User: The target is the archaeal protein archease, possibly a single domain of it: MIMEMYEYFDVTADVGIIARGISIDELFVNSARAVFNVMANLDKIKPVKEVSFEISSNSIEELILDYLTYLLALKDIHGMLFSEFEVGIDDNNFKLRGIARGDEIKEEHEIKTEVKAITYHLMEIKKNKLWEVKFVVDV

The starting minibinder is: NETEELEEKLLDLIVQAYKLRQMLKEARKNKNPEKIKEVEEILEELEEGMEEVIELAKENQEEGANPEIGEQIPEVPEEIKENKEEIEELAQ

Co-folded model of the target and the binder:
Amino acid sequence: MIMEMYEYFDVTADVGIIARGISIDELFVNSARAVFNVMANLDKIKPVKEVSFEISSNSIEELILDYLTYLLALKDIHGMLFSEFEVGIDDNNFKLRGIARGDEIKEEHEIKTEVKAITYHLMEIKKNKLWEVKFVVDV
Amino acid sequence: NETEELEEKLLDLIVQAYKLRQMLKEARKNKNPEKIKEVEEILEELEEGMEEVIELAKENQEEGANPEIGEQIPEVPEEIKENKEEIEELAQ
């Protein structure tokens, strides 16, 4: 059985996301990929420009929410869409160093819909064979 | 530098706006009209502050770091800054 690193589920009016990773770092990365694939065709966004940042939070669930929210803000301030992500997480202290790569927004990116917020609704992080998170994005 | 300070302020305002929009969504789901009105008022003031910072950033780019304009960078309205703790409480 081949498991997808992220997938979507129906929520009335919004979009549900399930993301997975071998590590907590990869879980964050794949969550970001899922969010940006809601807004555009992720495969069309060339990773030719780079933004780096640091954030910290009070829990791992807060950290992923803050990470995804921060990426949305970086998208807006730089007029970019991102398709490649790197993170280094100190999950004992809930600190994250991140890199996001993408390009200025272009028609070739095949814009779909805007993500207006990342929500705590249905947020769950758990580990079985893989790390997994469920969350909802407001569109 | 002054341009970096403007961008950092704008980034912080944008992050706060995303958090407020999430709070608004939850307040509407819970059908809490007082919370909806409070969050909407804060969000409107925040968006006005963002527009002012953007305008100053554009003027700095076009005119090349005018010191007088830079010194007049508008701050986020004090109500928004003082309400940051309230925003976090509303997110509960």

Reply: All structures and outcomes here are model predictions, not experimental measurements.

User: Comment on whether histidine in place of the binder's Lys25 favours or disfavours binding. The lysine, in the first helix, forms salt bridges with target Asp14 and Asp138.

Reply: It is predicted to favour binding, and this variant becomes the template for further changes. His25 hydrogen-bonds to target Asp14 and rests against Thr119 and Asp138, so a compact polar ring may fit better than a flexible charge. Binder Gln22 also gains a hydrogen bond to the target's Ile118 backbone, while binder Lys19 loses its salt bridge to target Asp66.

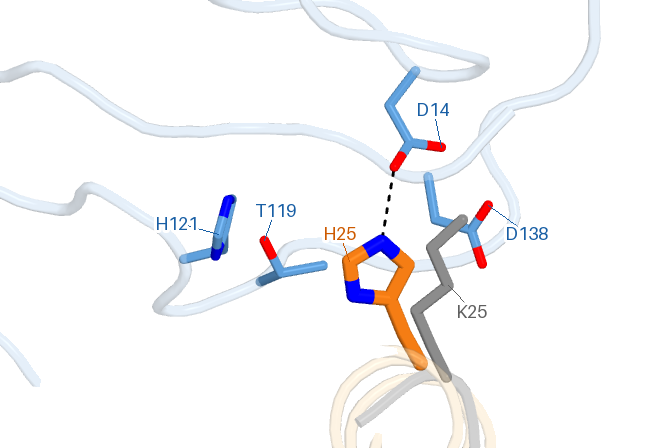
Histidine (orange) in place of Lys25 (gray), with target Asp14, Thr119, His121 and Asp138 (blue). Dashes in these pictures mark polar contacts in a single prediction; only those that persist from model to model count as bonds in the text.

User: Your verdict on proline in place of Glu26, which only grazes target His121: a help, a hindrance, or neither?

Reply: A predicted hindrance. Pro26 makes no lasting target contact. Lacking a backbone amide hydrogen, proline probably disturbs the helix right beside His25.

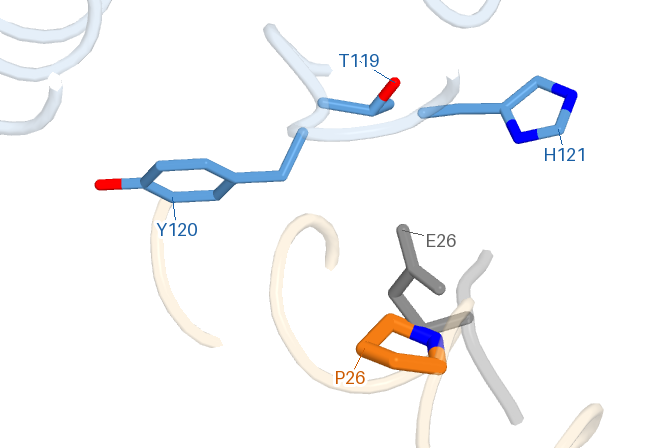
Proline in place of Glu26, near target Thr119, Tyr120 and His121.

User: Do glycine in place of Leu10 and glutamine in place of Arg21 weaken binding? The originals lie against target Ile77 and Lys116, respectively.

Reply: Yes, predicted binding drops sharply. Gly10 hardly reaches target Ile77, and Gln21 only brushes Lys116 and Ala117. Glycine removes hydrophobic surface and may loosen the helix, but this variant cannot separate the changes.

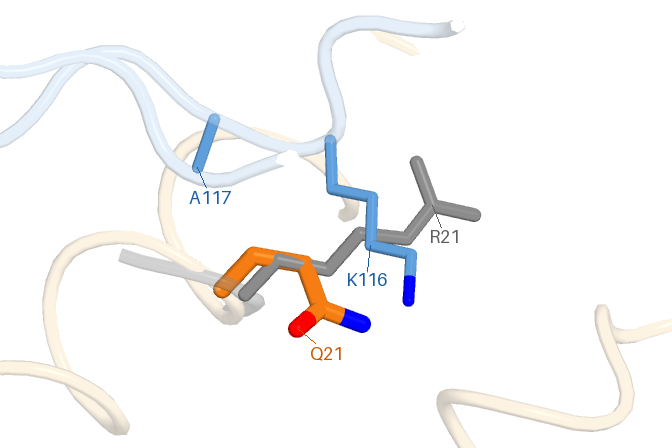
Glutamine in place of Arg21, with target Lys116 and Ala117.

User: I'm thinking about arginine in place of Glu7, which skims target Ile77. Worth it?

Reply: Not for binding; little difference is expected, so Glu7 stays. Arg7 settles against Ile77, but extra contact at this edge apparently adds little.

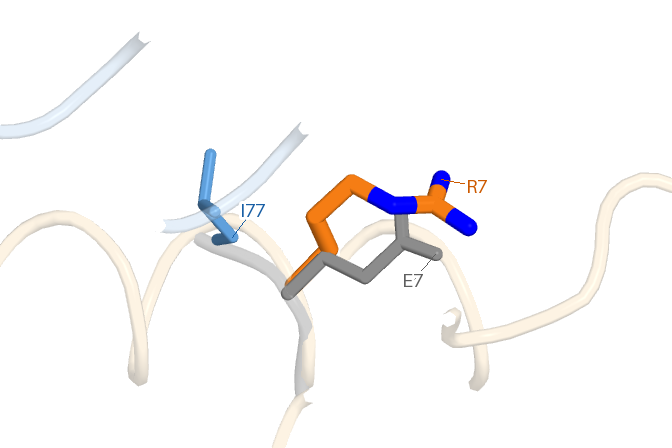
Arginine in place of Glu7, beside target Ile77.

User: Comment on lysine in place of Tyr18 with alanine in place of Gln22. The tyrosine sits among target Thr69, Leu72, Ala73, Asp76 and Lys116, hydrogen-bonding to Asp76; the glutamine bonds to the Ile118 backbone.

Reply: The pair disfavours binding in the model. Lys18 forms a salt bridge with target Asp76 but misses Lys116, and Ala22 touches target Thr119 without the backbone bond. The new charge pair seemingly cannot repay the loss of the ring, that bond, or both.

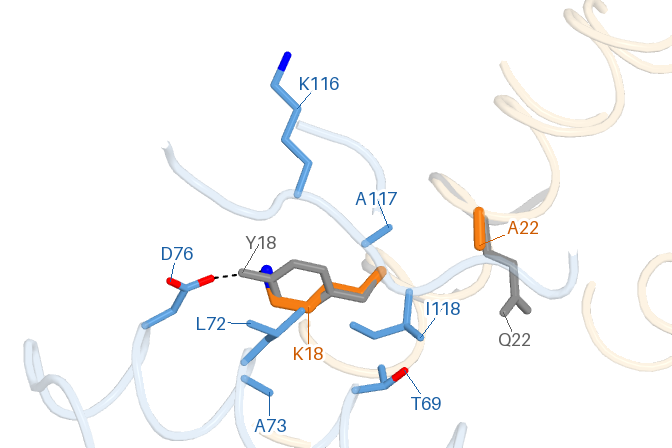
Lysine in place of Tyr18 and alanine in place of Gln22, with target Leu72, Asp76, Lys116 and Ile118.

User: Is asparagine in place of His25 a help, a hindrance, or neither? The histidine engages target Asp14, Thr119 and Asp138.

Reply: A hindrance, by prediction. Asn25 keeps only a faint contact with Asp138 and is probably too short to span this patch.

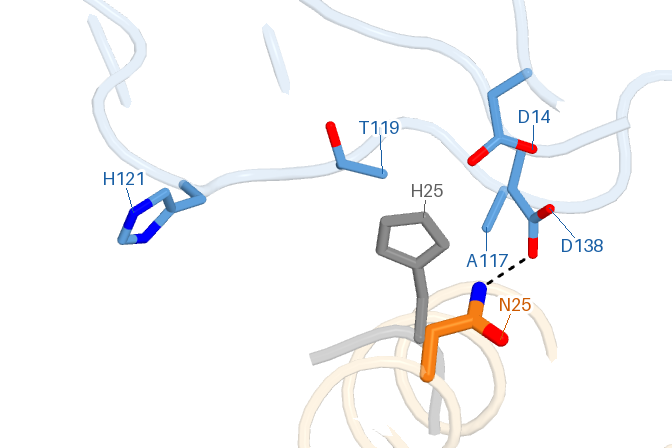
Asparagine in place of His25, with target Asp14, Thr119 and Asp138.

User: Does phenylalanine in place of Leu11 weaken binding? The leucine nestles against target Tyr70, Ala73, Leu74 and Ile77.

Reply: No, computed binding looks unaffected, and the template keeps leucine. Phe11 meets the same residues, suggesting that this hydrophobic patch accepts extra bulk without rewarding it.

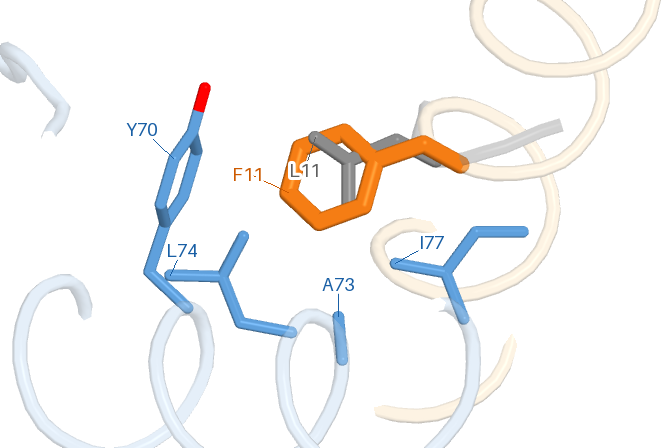
Phenylalanine in place of Leu11, with target Tyr70, Ala73, Leu74 and Ile77.

User: Is phenylalanine in place of Tyr18 worth it? The tyrosine lies between the target's helix and Lys116, bonding to Asp76.

Reply: Probably not; binding is predicted to fall steeply. Phe18 still meets target Thr69, Leu72 and Lys116 but loses Ala73 and Asp76, and binder Ile14 also leaves Asp76. Only the hydroxyl is removed, so its hydrogen bond likely helps seat this region.

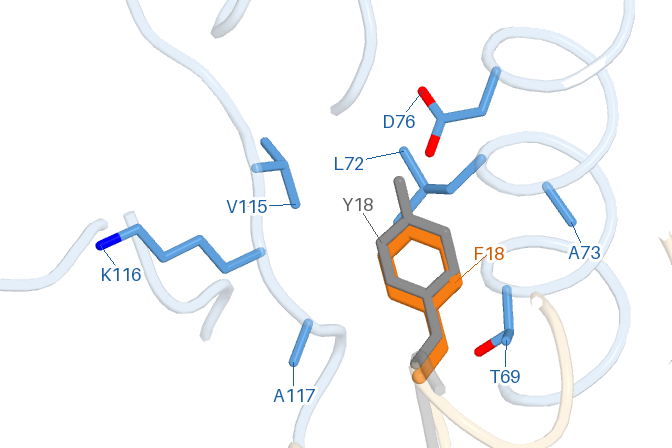
Phenylalanine in place of Tyr18, with target Thr69, Leu72, Asp76 and Lys116.

User: Comment on tryptophan in place of Tyr18 with arginine in place of Gln22. The originals hydrogen-bond to target Asp76 and the Ile118 backbone, respectively.

Reply: Together they strongly disfavour predicted binding. Trp18 still bonds to target Asp76 and additionally reaches Val115 and Ala117. Arg22 bonds to target Thr69 and lies along Ile118 and Thr119, while binder His25 switches its bond from Asp14 to Asp138. These contacts do not explain the loss, though the larger side chains may crowd the site.

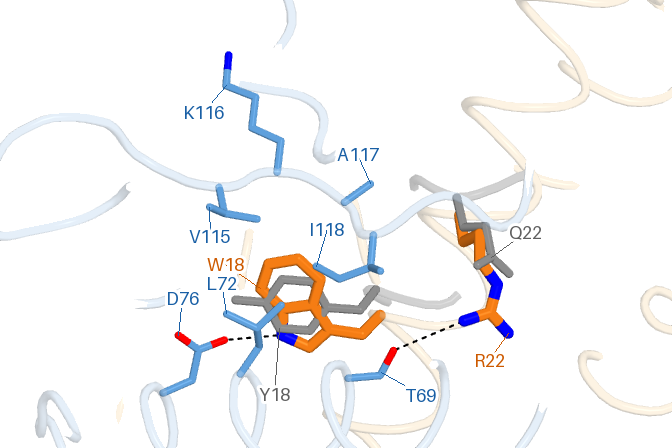
Tryptophan in place of Tyr18 and arginine in place of Gln22, with target Thr69, Asp76, Val115 and Ile118.

User: What is your verdict on methionine in place of Ile14, which leans on target Ala73, Asp76 and Ile77?

Reply: A hindrance to modelled binding. Met14 has the same partners, so the contacts offer no explanation; its greater flexibility might carry a cost.

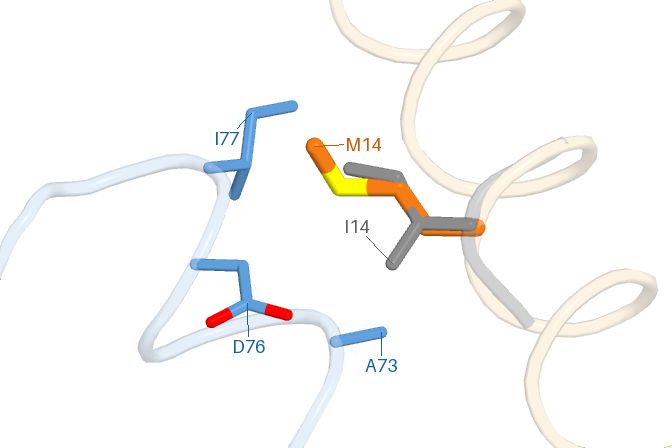
Methionine in place of Ile14, with target Ala73, Asp76 and Ile77.

User: Do phenylalanine in place of Leu11 and isoleucine in place of Gln22 weaken binding? Leu11 covers the target's patch around Leu74, and Gln22 bonds to its Ile118 backbone.

Reply: Yes, a large loss is predicted. Phe11 keeps leucine's contacts, whereas Ile22 touches Ile118 without bonding. Binder Tyr18 also loses target Ala73, and His25 its bond to Asp14. Since Phe11 alone is neutral, Ile22 is the likely cause, perhaps because its branched side chain shifts its neighbours.

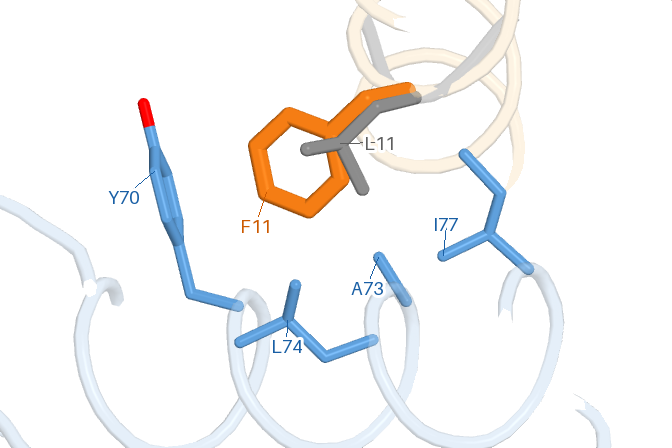
Phenylalanine in place of Leu11 in this paired variant, with target Tyr70, Ala73, Leu74 and Ile77.

User: I'm considering aspartate in place of Leu11, on that same patch, with isoleucine in place of Glu26, which grazes target His121. Worth it?

Reply: Probably not; expected binding falls greatly, and the binder cannot be placed reliably. A charge against the hydrophobic patch is a plausible cause, although Ile26 may contribute.

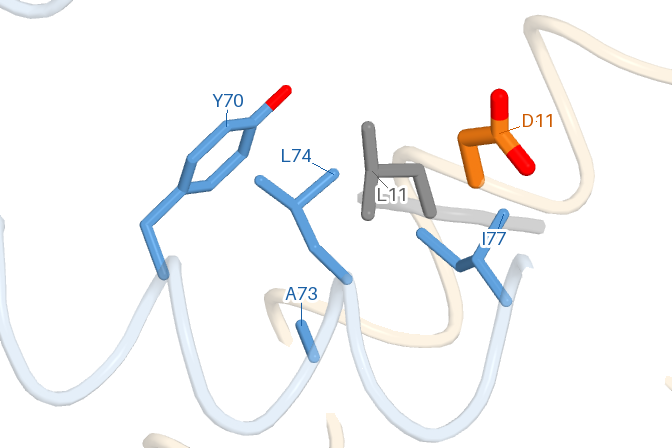
Aspartate in place of Leu11, with target Tyr70, Ala73, Leu74 and Ile77.

User: Comment on isoleucine in place of Tyr18, whose ring spans target Leu72 and Lys116 while its hydroxyl meets Asp76.

Reply: It heavily disfavours computed binding. No dependable arrangement of the complex emerges, so new contacts cannot be read. Isoleucine presumably lacks both the reach and the polar tip needed here.

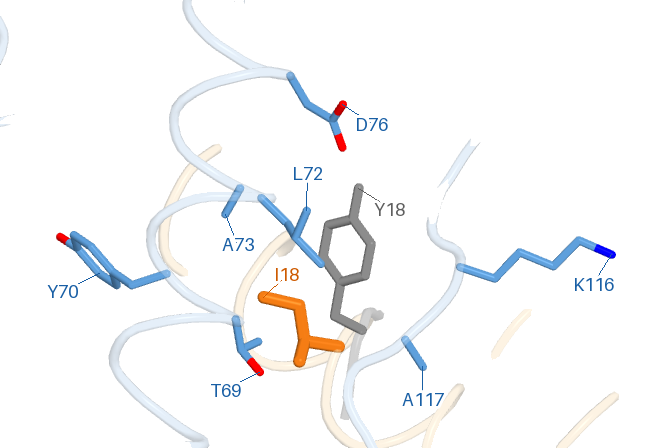
Isoleucine in place of Tyr18, overlaid on the template's pose, with target Thr69, Leu72, Asp76 and Lys116.

User: And methionine in place of Tyr18, among those same target residues: help, hindrance, or neither?

Reply: A severe predicted hindrance, again leaving the binder's position uncertain. Methionine is longer but cannot donate a hydrogen bond to target Asp76, suggesting that hydrophobic length is not enough.

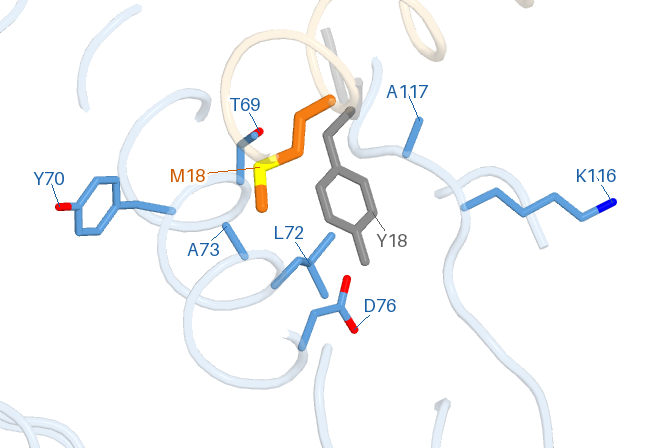
Methionine in place of Tyr18, overlaid on the template's pose, with target Thr69, Leu72, Asp76 and Lys116.

User: Does lysine in place of Ala17 weaken binding? The alanine has no consistent target contact.

Reply: No, it is predicted to strengthen it, and Lys17 joins His25 in the template. It forms a salt bridge with target Asp76, while binder Arg21 gains a salt bridge to target Glu114 and a hydrogen bond to the Lys116 backbone. The benefit probably comes from complementing these acidic residues while leaving Tyr18 in position.

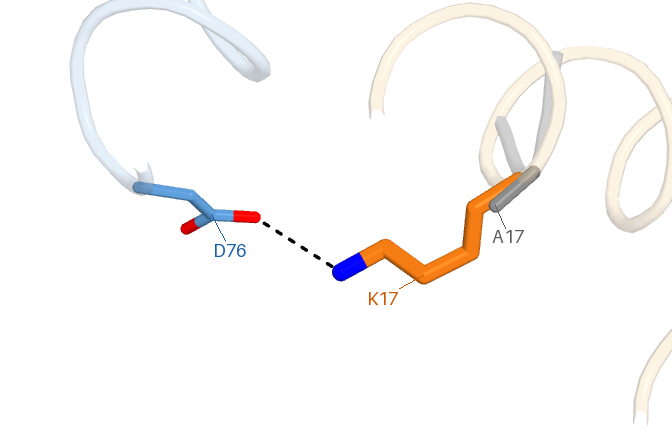
Lysine in place of Ala17, with target Asp76.

User: How about arginine in place of both Lys29 and Glu75? Lys29 rests on target His121; Glu75, in the binder's third helix, has no stable target contact. Worth it?

Reply: Probably, yes. A gain in binding is predicted, and both enter the template. Arg29 lies against His121 and hydrogen-bonds to it, while Arg75 stays out of contact. That bond is a plausible reason, but Arg75 could act through overall charge, and neither change is tested alone.

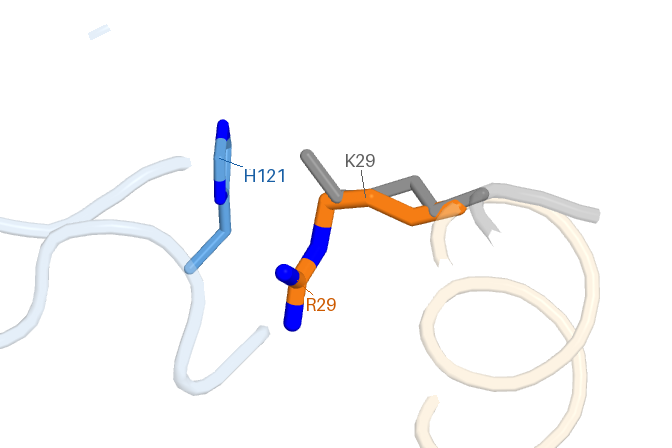
Arginine in place of Lys29, with target His121.

User: Comment on alanine in place of Val15 with aspartate in place of Arg29. The valine touches target Tyr70, and the arginine bonds to His121.

Reply: They are expected to disfavour binding greatly. Neither new residue holds a target contact, and the binder sits differently. Lost hydrophobic packing, a negative charge near the target's acidic patch, or both could be responsible.

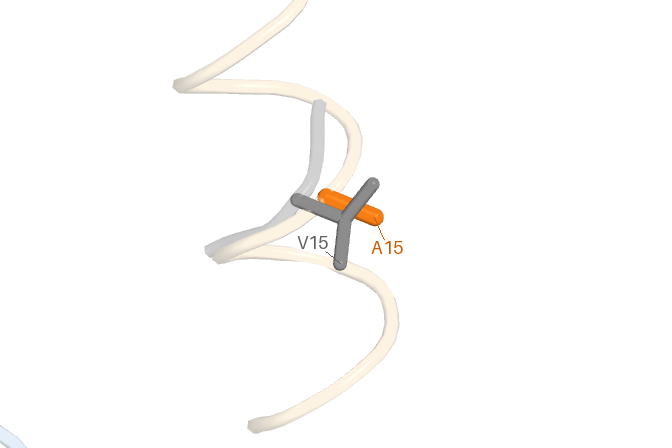
Alanine in place of Val15, with the template overlaid on the new pose and no target residue near enough to draw.

User: Your verdict on glutamine in place of Arg21 alone? The arginine now pairs with target Glu114, touches Lys116 and bonds to its backbone.

Reply: Neither help nor hindrance is predicted, so Arg21 stays. Gln21 keeps the backbone bond without the salt bridge. Binder Tyr18 gains a bond to target Lys75 and binder Lys19 pairs with Asp66, perhaps compensating, although Gln22 loses its Ile118 bond. This hints that Gly10 drives the earlier paired loss, though the template differs.

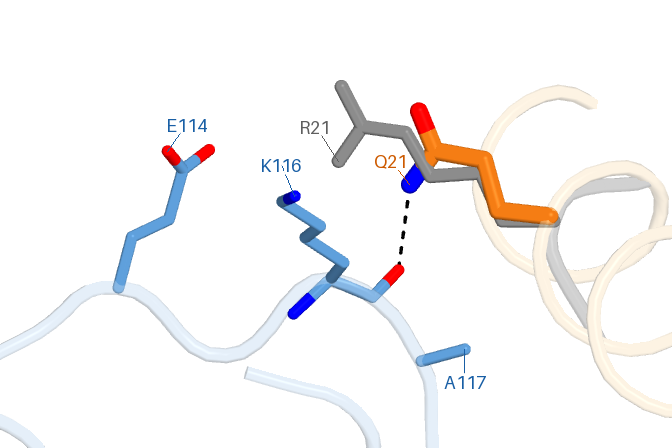
Glutamine in place of Arg21, with target Glu114, Lys116 and Ala117.

User: Do valine in place of Ile14 and lysine in place of His25 weaken binding? Ile14 meets target Ala73, Asp76 and Ile77; His25 bonds to target Asp14 and touches Thr119, His121 and Asp138.

Reply: Yes, they do in the prediction. Val14 keeps the same partners, while Lys25 forms salt bridges with Asp14 and Asp138 but leaves Thr119 and His121. That fits the earlier preference for histidine, though the smaller valine may also cost something.

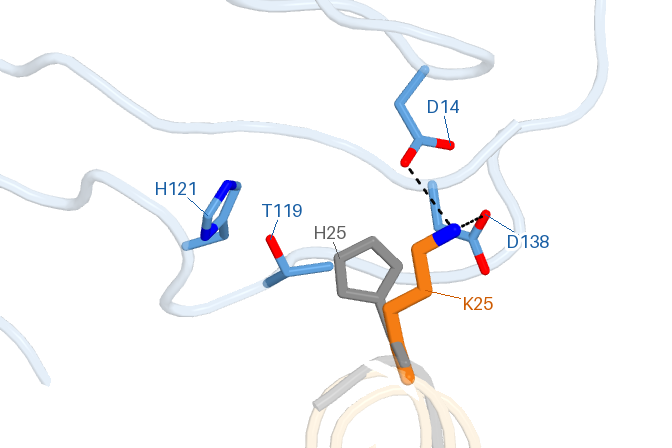
Lysine in place of His25, with target Asp14, Thr119, His121 and Asp138.

User: Which design is best overall?

Reply: The template carrying Lys17, His25, Arg29 and Arg75, which is predicted to bind far better than the start, with a confidently modelled interface: NETEELEEKLLDLIVQKYKLRQMLHEARRNKNPEKIKEVEEILEELEEGMEEVIELAKENQEEGANPEIGEQIPRVPEEIKENKEEIEELAQ

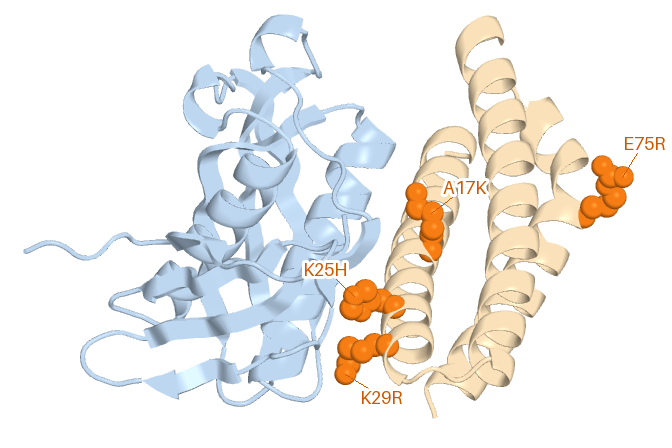
The final complex, with the target pale blue, the binder pale orange and the changed side chains as orange spheres.

User: What does this target want from a binder?

Reply: The predictions favour a helix whose binding face runs from hydrophobic to polar. Binder Leu10, Leu11, Ile14 and Val15 cover the target's helical patch of Tyr70, Ala73, Leu74 and Ile77. Position 11 accepts leucine or phenylalanine, while position 14 prefers isoleucine to methionine. In the middle, Tyr18 supplies a ring for packing and a hydroxyl for target Asp76, and every variant replacing it fares worse. Lys17 adds a positive charge for the same aspartate.

Further along, the predictions favour hydrogen-bond donors: arginine or glutamine at 21 and glutamine at 22 for the backbone of the target's strand, histidine at 25 for target Asp14, and arginine at 29 for target His121, though its gain comes only alongside Arg75.

They argue against proline at 26, asparagine at 25 and probably isoleucine at 22. Less certainly, since the evidence comes from paired changes, they also discourage shrinking Leu10 or Val15 and putting aspartate at 11 or 29.